A valine just past a glycine-rich loop lies at the heart of the site on the target, a lysozyme inhibitor LprI-like N-terminal domain-containing protein from Pseudomonadota. The binder is a helical minibinder of 71 residues. All structures here are computed, and the effect of each substitution is inferred from them rather than measured.

Target sequence: MKRFLLTALVAACSPLSVFASDCMDTASTQGEMNKCAHQLYKAADKQLNDTYHSVTTRLGDDAQIKKKLVAAQRNWVAFRDAECDFVAFQTAGGTVEPMVKLLCLEKVTTKRAAELQDYLDCQEGDTSCPLPPAK

Starting binder, the first working design: MFKRAEEMMVLLFKKLLERSGDTSEAVKLFEGYNSNAKKYAYRVLKAHEENGTPAFKELVKEMEEILKEEQ

This is the structural model for those sequences.
């Protein structure tokens, strides 16, 4: 008699560990948490860069509006750095400060990516939208 | 930003409580923090105390006592 191995893998798993990343699950020291914070910021930075690229692509060959976008982004970078220096100052002078600063950078960067994504997602007929409609 | 850093801090201390089965490792980490980091960590964990285990609540109480002694 042949054995039938029926593995019905129903991946209805929903263990919502509330968004612990893989590095947060494995980190168990302050230094490892700091490294994890750096990875989270790098991911947010990539998301912003990808979204910013999509915005520049949507603007096409309009050099004047692109110059305005570049200026806005430069001022936003200066804001980001100043804001997160301010936020992290509550933990100044120790091993916690890098974690707090990096997670501030991650959040501010994620928010900026979402703002740029909102421009990409403007509804047809929205006269306040700075971007032309998708082709 | 505040939520993510708070979550990471809480997770770190919860792991130390689970690993040792008492507050000893968590208190040692906290005692090694400078004054700014101690105040931050206490404020964060205090805000999560209501849903904490007895060990977590004991840790928050020990942190408060340490801060009172340091001013």
């Amino acid at each position: 008699m042949k054995r039938f191995l029926l593995t019905a893998l129903v991946a209805a798993c929903s263990p919502l560990s509330v968004f612990a990343s893989d590095c947060m699950d494995t980190a168990s020291t302050q230094g490892e948490m700091n490294k994890c914070a750096h990875q989270l910021y790098k991911a947010a930075d990539k998301q912003l860069n990808d979204t910013y690229h999509s915005v520049t692509t949507r603007l096409g060959d309009d050099a004047q509006i692109k110059k305005k976008l570049v200026a806005a982004q430069r001022n936003w970078v200066a804001f980001r750095d100043a804001e997160c220096d301010f936020v992290a100052f509550q933990t100044a002078g120790g091993t916690v400060e890098p974690m707090v600063k990096l997670l501030c950078l991650e959040k501010v960067t994620t928010k900026r990516a979402a703002e740029l994504q909102d421009y990409l997602d403007c509804q047809e007929g929205d006269t306040s939208c700075p971007l032309p409609p998708a082709k | 930003m505040f939520k993510r850093a708070e979550e990471m801090m809480v997770l770190l201390f919860k792991k130390l409580l689970e690993r040792s089965g008492d507050t000893s490792e968590a208190v040692k980490l906290f005692e090694g923090y400078n004054s700014n980091a101690k105040k931050y960590a206490y404020r964060v964990l205090k805000a999560h105390e209501e849903n904490g285990t007895p060990a977590f609540k004991e840790l928050v109480k020990e942190m408060e006592e340490i801060l009172k002694e340091e001013q």

The first mutant, M8E, replaces a methionine in binder helix 1 that lies against target Met24, Met33, Cys36, Met99 and Leu103. Following M8E, the binder is predicted to bind more weakly. No reliable placement emerges, plausibly because burying a carboxylate among these nonpolar side chains is costly.

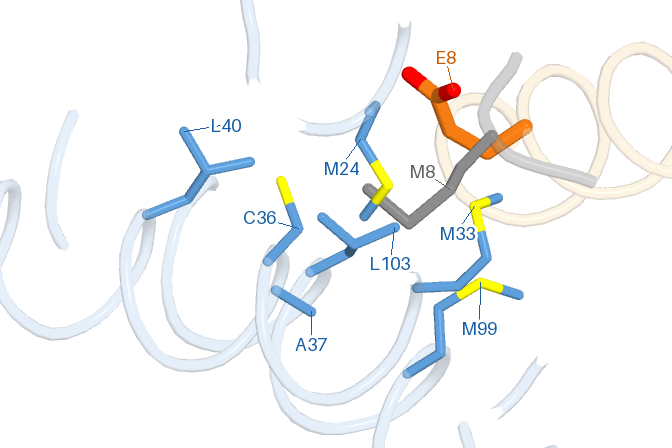
M8E, with the old side chain gray, the new one orange and target residues, including Met24, Met33 and Leu103, blue. In every panel, a dashed line is a polar contact in that particular model; only those that persist from model to model count as bonds in the text.

L12H alters a leucine one turn along, in contact with target Ser28, Thr29, Gln30 and Met33. This mutant is expected to bind less tightly than the working design. Its binding mode is uncertain, but a polar, flat imidazole probably fits against the target's methionine less well.

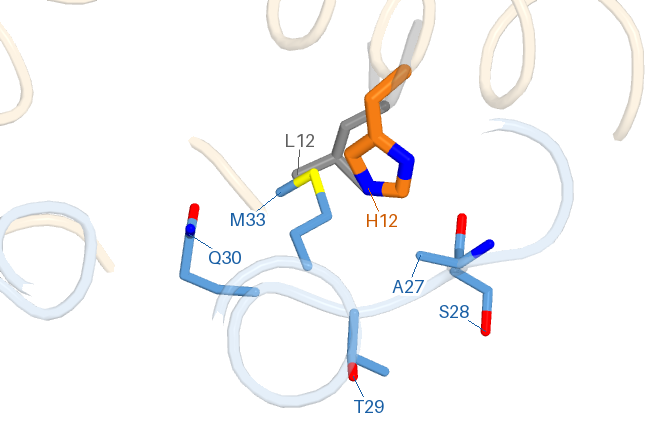
L12H beside target Ser28, Thr29, Gln30 and Met33.

A37P changes an alanine in binder helix 3 that rests on target Val96. The computed verdict is greatly reduced binding, with no dependable complex. Proline lacks an amide hydrogen and constrains the backbone, so it may distort the helix or crowd the valine.

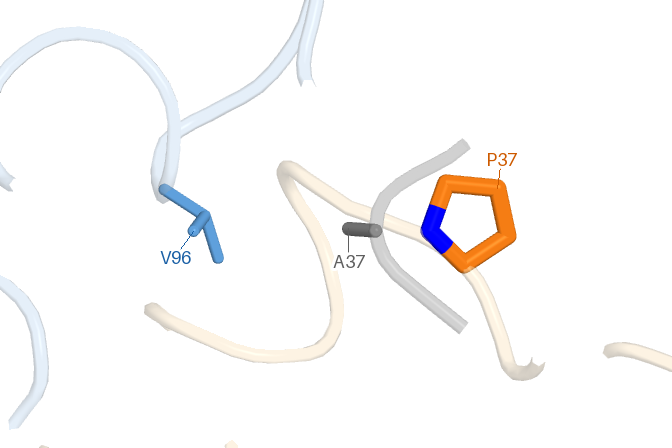
A37P, laid onto the earlier design's pose, with target Val96.

L11W enlarges a helix 1 leucine that touches target Met24 and Met33. The change is predicted to hurt binding. The new contacts are unresolved, though the indole may be too bulky for the space beside these methionines.

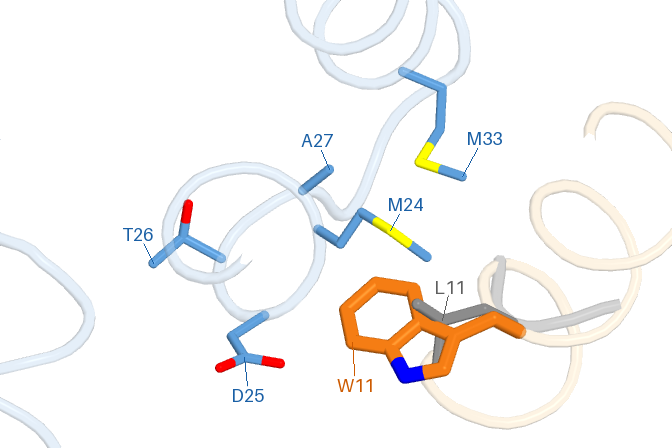
L11W near target Met24, Asp25 and Met33.

R19L replaces a helix 1 arginine that only grazes target Ser28. With leucine in place, predicted affinity falls. The mutant has no well-defined position on the target, and so marginal an original contact does not explain the loss.

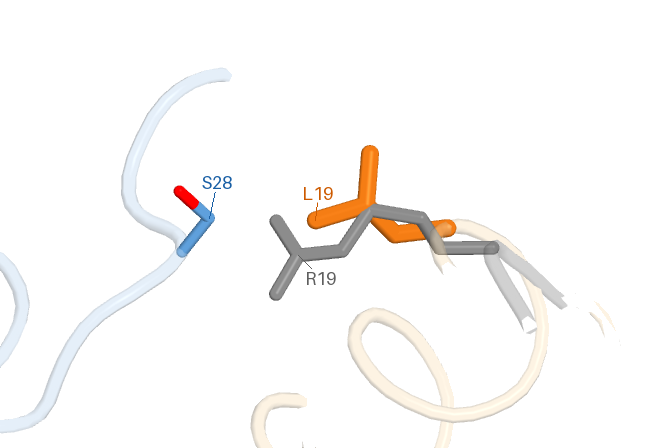
R19L with target Ser28.

N34L alters a binder loop asparagine that hydrogen-bonds to the backbone of target Ala92 and Gly93. Against the working design, modelled binding is far worse. No trustworthy arrangement is found, presumably because leucine cannot supply those bonds to the target's glycine-rich loop.

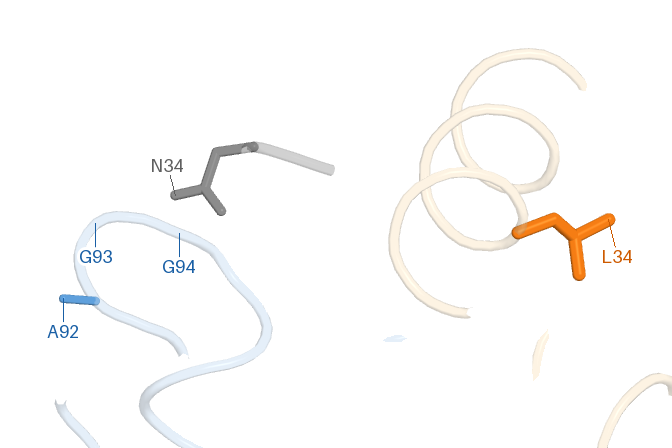
N34L, superposed on the earlier design's pose, with target Ala92, Gly93 and Gly94.

K15R exchanges a helix 1 lysine that hydrogen-bonds to the backbone of target Met24, Asp25 and Ala27. Following this substitution, the binder is predicted to bind more strongly, and the mutant becomes the working design. Arginine keeps those bonds and also lies against Asp25. Its broad guanidinium group may better suit the carbonyls exposed where the target helix ends.

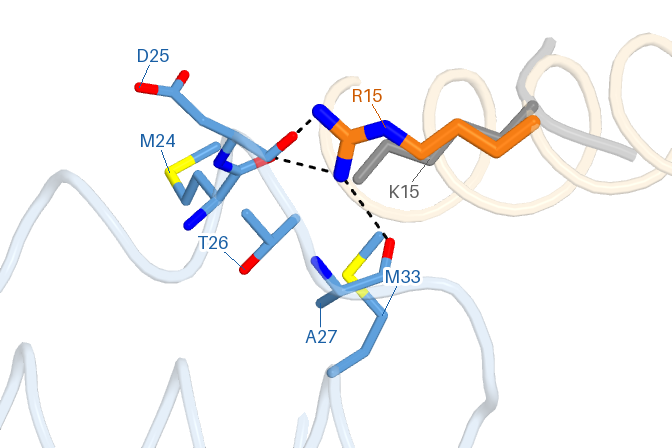
K15R beside target Met24, Asp25 and Ala27.

F2N replaces a phenylalanine in the binder's N-terminal loop that has no persistent target contact in the working design. The mutant is expected to bind less tightly. Asn2 bonds to the backbone of target Leu103 and touches Leu103 and Lys107, but binder Asn36 loses its contact with target Thr91, and binder Arg43 its bond to target Gln90. These losses may outweigh the local gain.

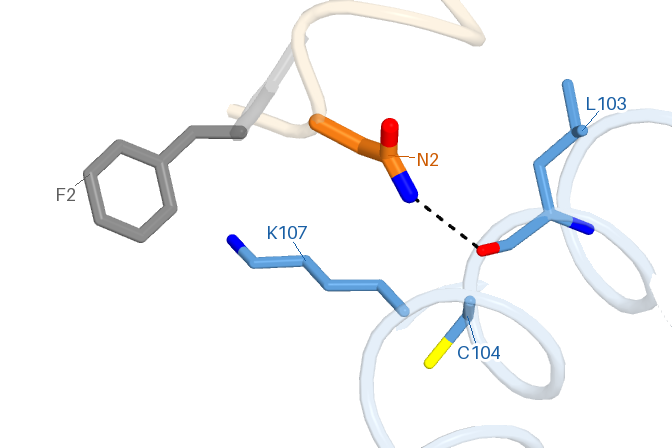
F2N with target Leu103, Cys104 and Lys107.

R4H and Y33W together alter two binder loop residues. Arg4 touches target Leu103 and forms a salt bridge with Glu106, while Tyr33 hydrogen-bonds to target Gln30 and meets Val96. The verdict on the pair is greatly reduced predicted binding, without a credible docked structure. Loss of either polar interaction, or the bulk of tryptophan, could be responsible, but the substitutions cannot be separated.

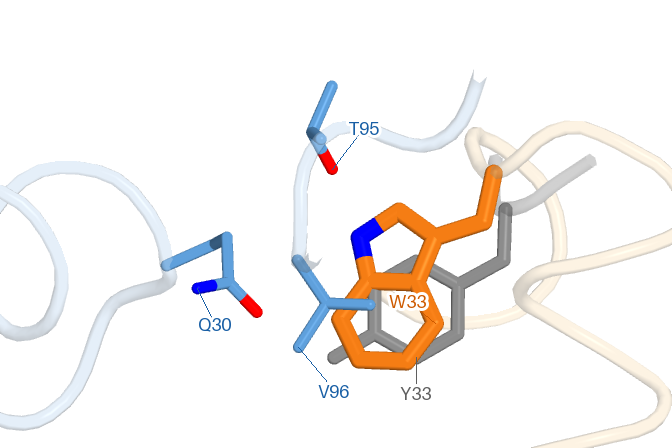
Y33W near target Gln30, Thr95 and Val96.

L16F changes a helix 1 leucine that brushes target Ser28. The change hurts modelled binding. Phenylalanine also scarcely reaches Ser28, and although binder Arg19 gains a bond to that serine's backbone, binder Ala5, Leu11 and Leu12 lose contact with target Val100, Met33 and Ser28, respectively. The ring may shift the helix out of its close fit.

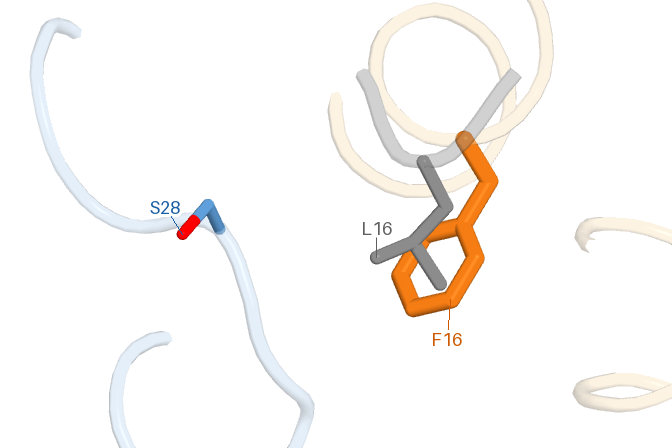
L16F with target Ser28.

R15M replaces the binder arginine that bonds to the backbone of target Met24, Asp25 and Ala27. With methionine there, predicted affinity falls sharply. The bound geometry is uncertain, but a side chain with no hydrogen-bond donor would likely leave those carbonyls unsatisfied.

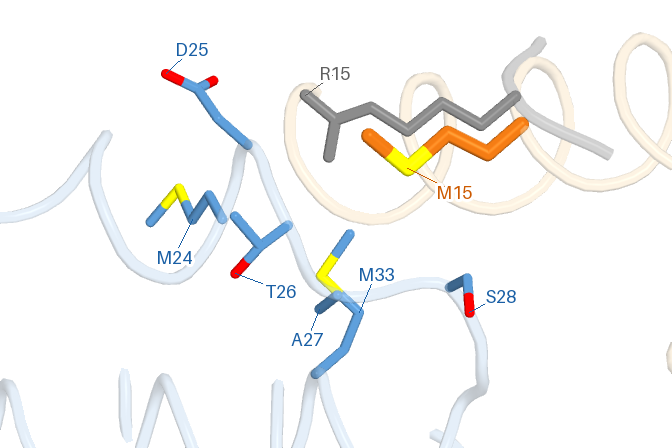
R15M beside target Met24, Asp25 and Ala27.

M9L alters a helix 1 methionine that leans on target Val96. Relative to the working design, computed binding is worse. The mutant cannot be placed with confidence; shorter, branched leucine may not reach the valine as flexible methionine does.

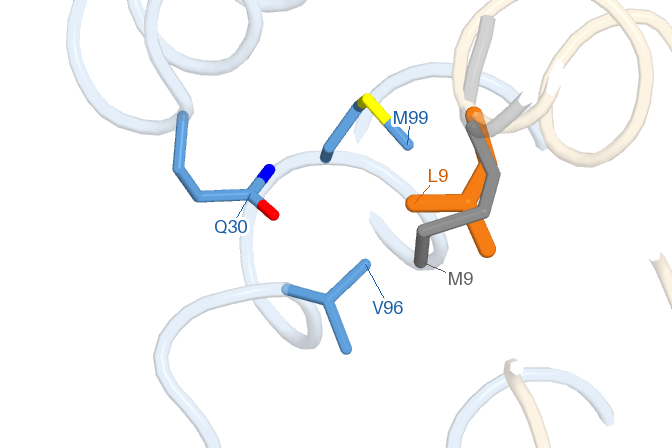
M9L near target Gln30, Val96 and Met99.

R19L returns in the design carrying Arg15, where binder Arg19 now hydrogen-bonds to target Ser28. Following the substitution, the binder is predicted to bind much more weakly, again with no settled complex. Leucine cannot make that bond, which may explain why the penalty is larger than before.

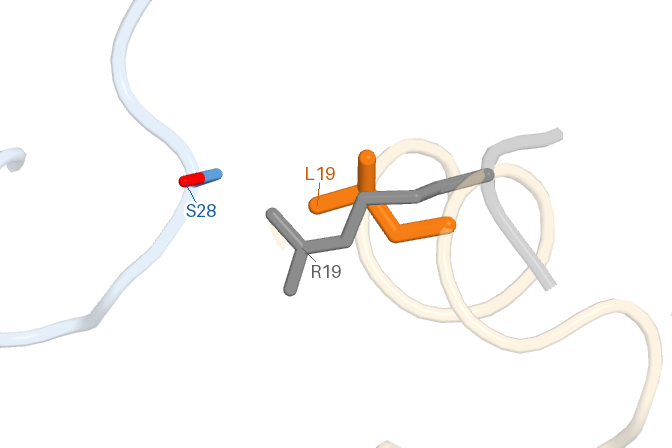
R19L next to target Ser28.

M9I puts isoleucine in place of the binder methionine against target Val96. Taken alone, it is expected to loosen binding relative to the working design. Ile9 contacts target Met99 instead of Val96. Together with M9L, this suggests that reach and shape matter here beyond hydrophobicity.

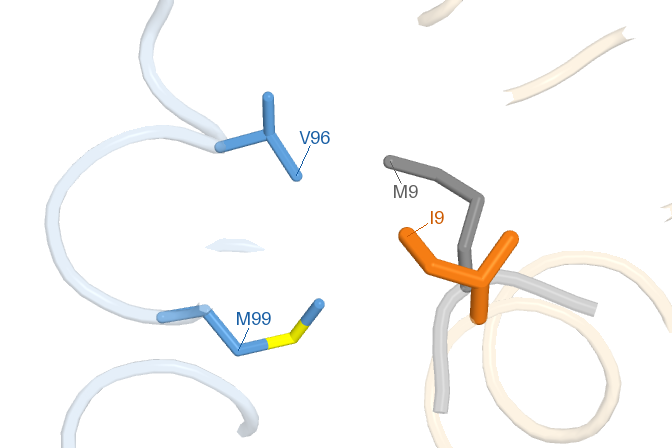
M9I with target Val96 and Met99.

R15N and R43K replace two binder arginines, the first bonded to the backbone of target Met24, Asp25 and Ala27, the second reaching from helix 3 to bond with target Gln90. The computed verdict is improved binding, and both are carried forward. Asn15 retains the bonds to Met24 and Ala27, and Lys43 the bond to Gln90. Binder Met8 trades target Met99 for target Ala37, binder Leu16 settles against target Ser28, and binder Leu11 leaves target Met33. A shorter donor may let helix 1 reseat, but neither substitution can be credited alone.

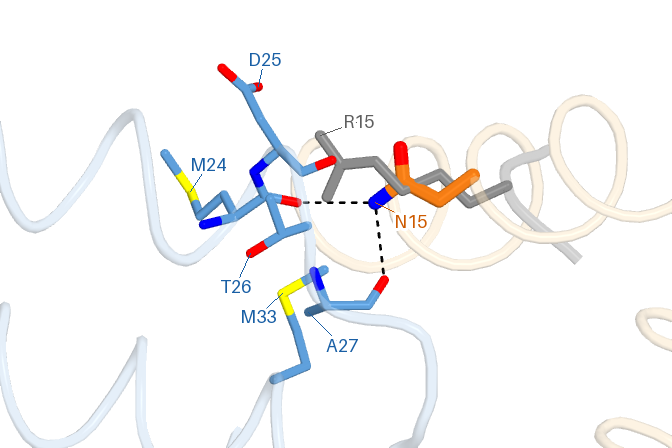
R15N beside target Met24, Asp25 and Ala27.

A37D introduces a carboxylate at the binder's helix 3 alanine, which touches target Val96. The change is predicted to help binding greatly and joins the working design. Asp37 contacts target Gly94 and Val96 and hydrogen-bonds to the backbone of Thr95 and Val96, while binder Asn34 gives up its bond to target Ala92. The aspartate probably caps the start of the target helix, where free backbone amides welcome a negative charge.

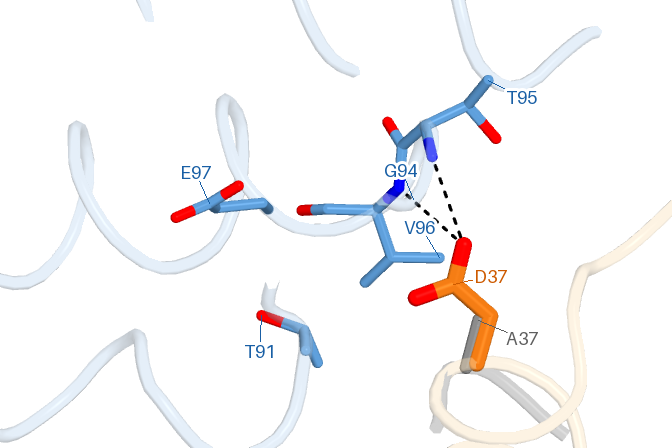
A37D with target Gly94, Thr95 and Val96.

N36W replaces the neighbouring binder asparagine, which touches target Thr91 and bonds to the backbone of Ala92. With tryptophan introduced, expected affinity falls. Trp36 only skims target Gln90, binder Tyr40 loses contact with target Gln90 and Val100, and binder Lys43 no longer bonds to Gln90. The large ring may lever helix 3 away.

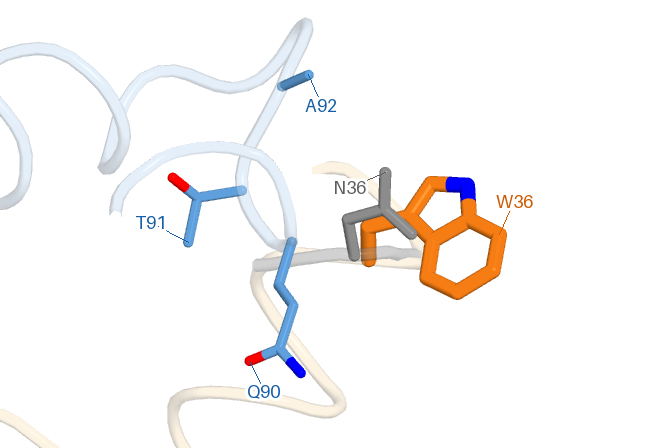
N36W near target Gln90, Thr91 and Ala92.

F2N is tested again on the current working design, where binder Phe2 still lacks a stable partner. Predicted binding is about equivalent, and the substitution is not kept. Asn2 touches target Leu103 and bonds to its backbone, this time without losses elsewhere, which may be why the earlier penalty disappears.

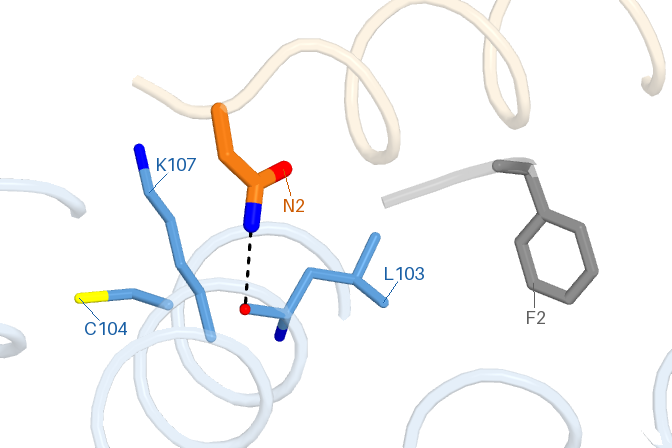
F2N, with the old binder laid onto the new pose, beside target Leu103, Cys104 and Lys107.

The best design overall carries K15N, A37D and R43K relative to the start. It is predicted to bind far better than the starting binder, and its interface is modelled with confidence.

Final sequence: MFKRAEEMMVLLFKNLLERSGDTSEAVKLFEGYNSNDKKYAYKVLKAHEENGTPAFKELVKEMEEILKEEQ

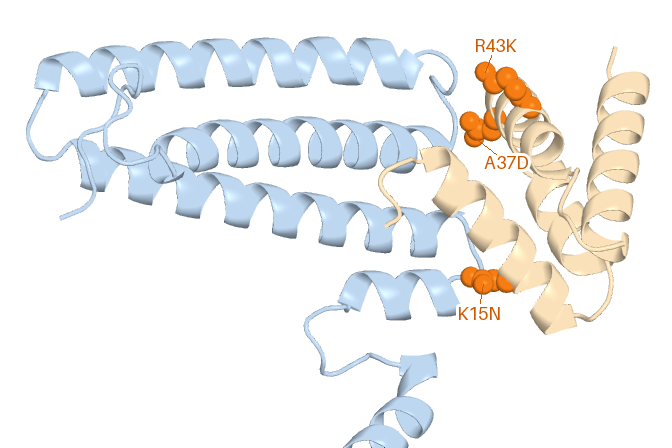
The final complex, with the target pale blue, the binder pale orange and the side chains that differ from the start as orange spheres.

The predictions favor a binder that covers the target's nonpolar surface and hydrogen-bonds to the exposed backbone on either side. Binder Met8, Leu11 and Leu12 supply moderately sized hydrophobic side chains around target Met24 and Met33, while binder Met9, Tyr33 and Tyr40 surround target Val96. On one flank, binder position 15 calls for a hydrogen-bond donor, such as arginine or asparagine (the latter tested only alongside Lys43), and Arg19 engages target Ser28. On the other, small polar side chains suit the target's Ala92 to Val96 backbone: asparagines at binder positions 34 and 36, and especially aspartate at 37.

The predictions disfavor an acid at binder position 8, branched side chains at 9, histidine at 12, proline at 37, large rings at 11, 16 and 36, and nonpolar replacements for the hydrogen-bonding residues at 15, 19 and 34.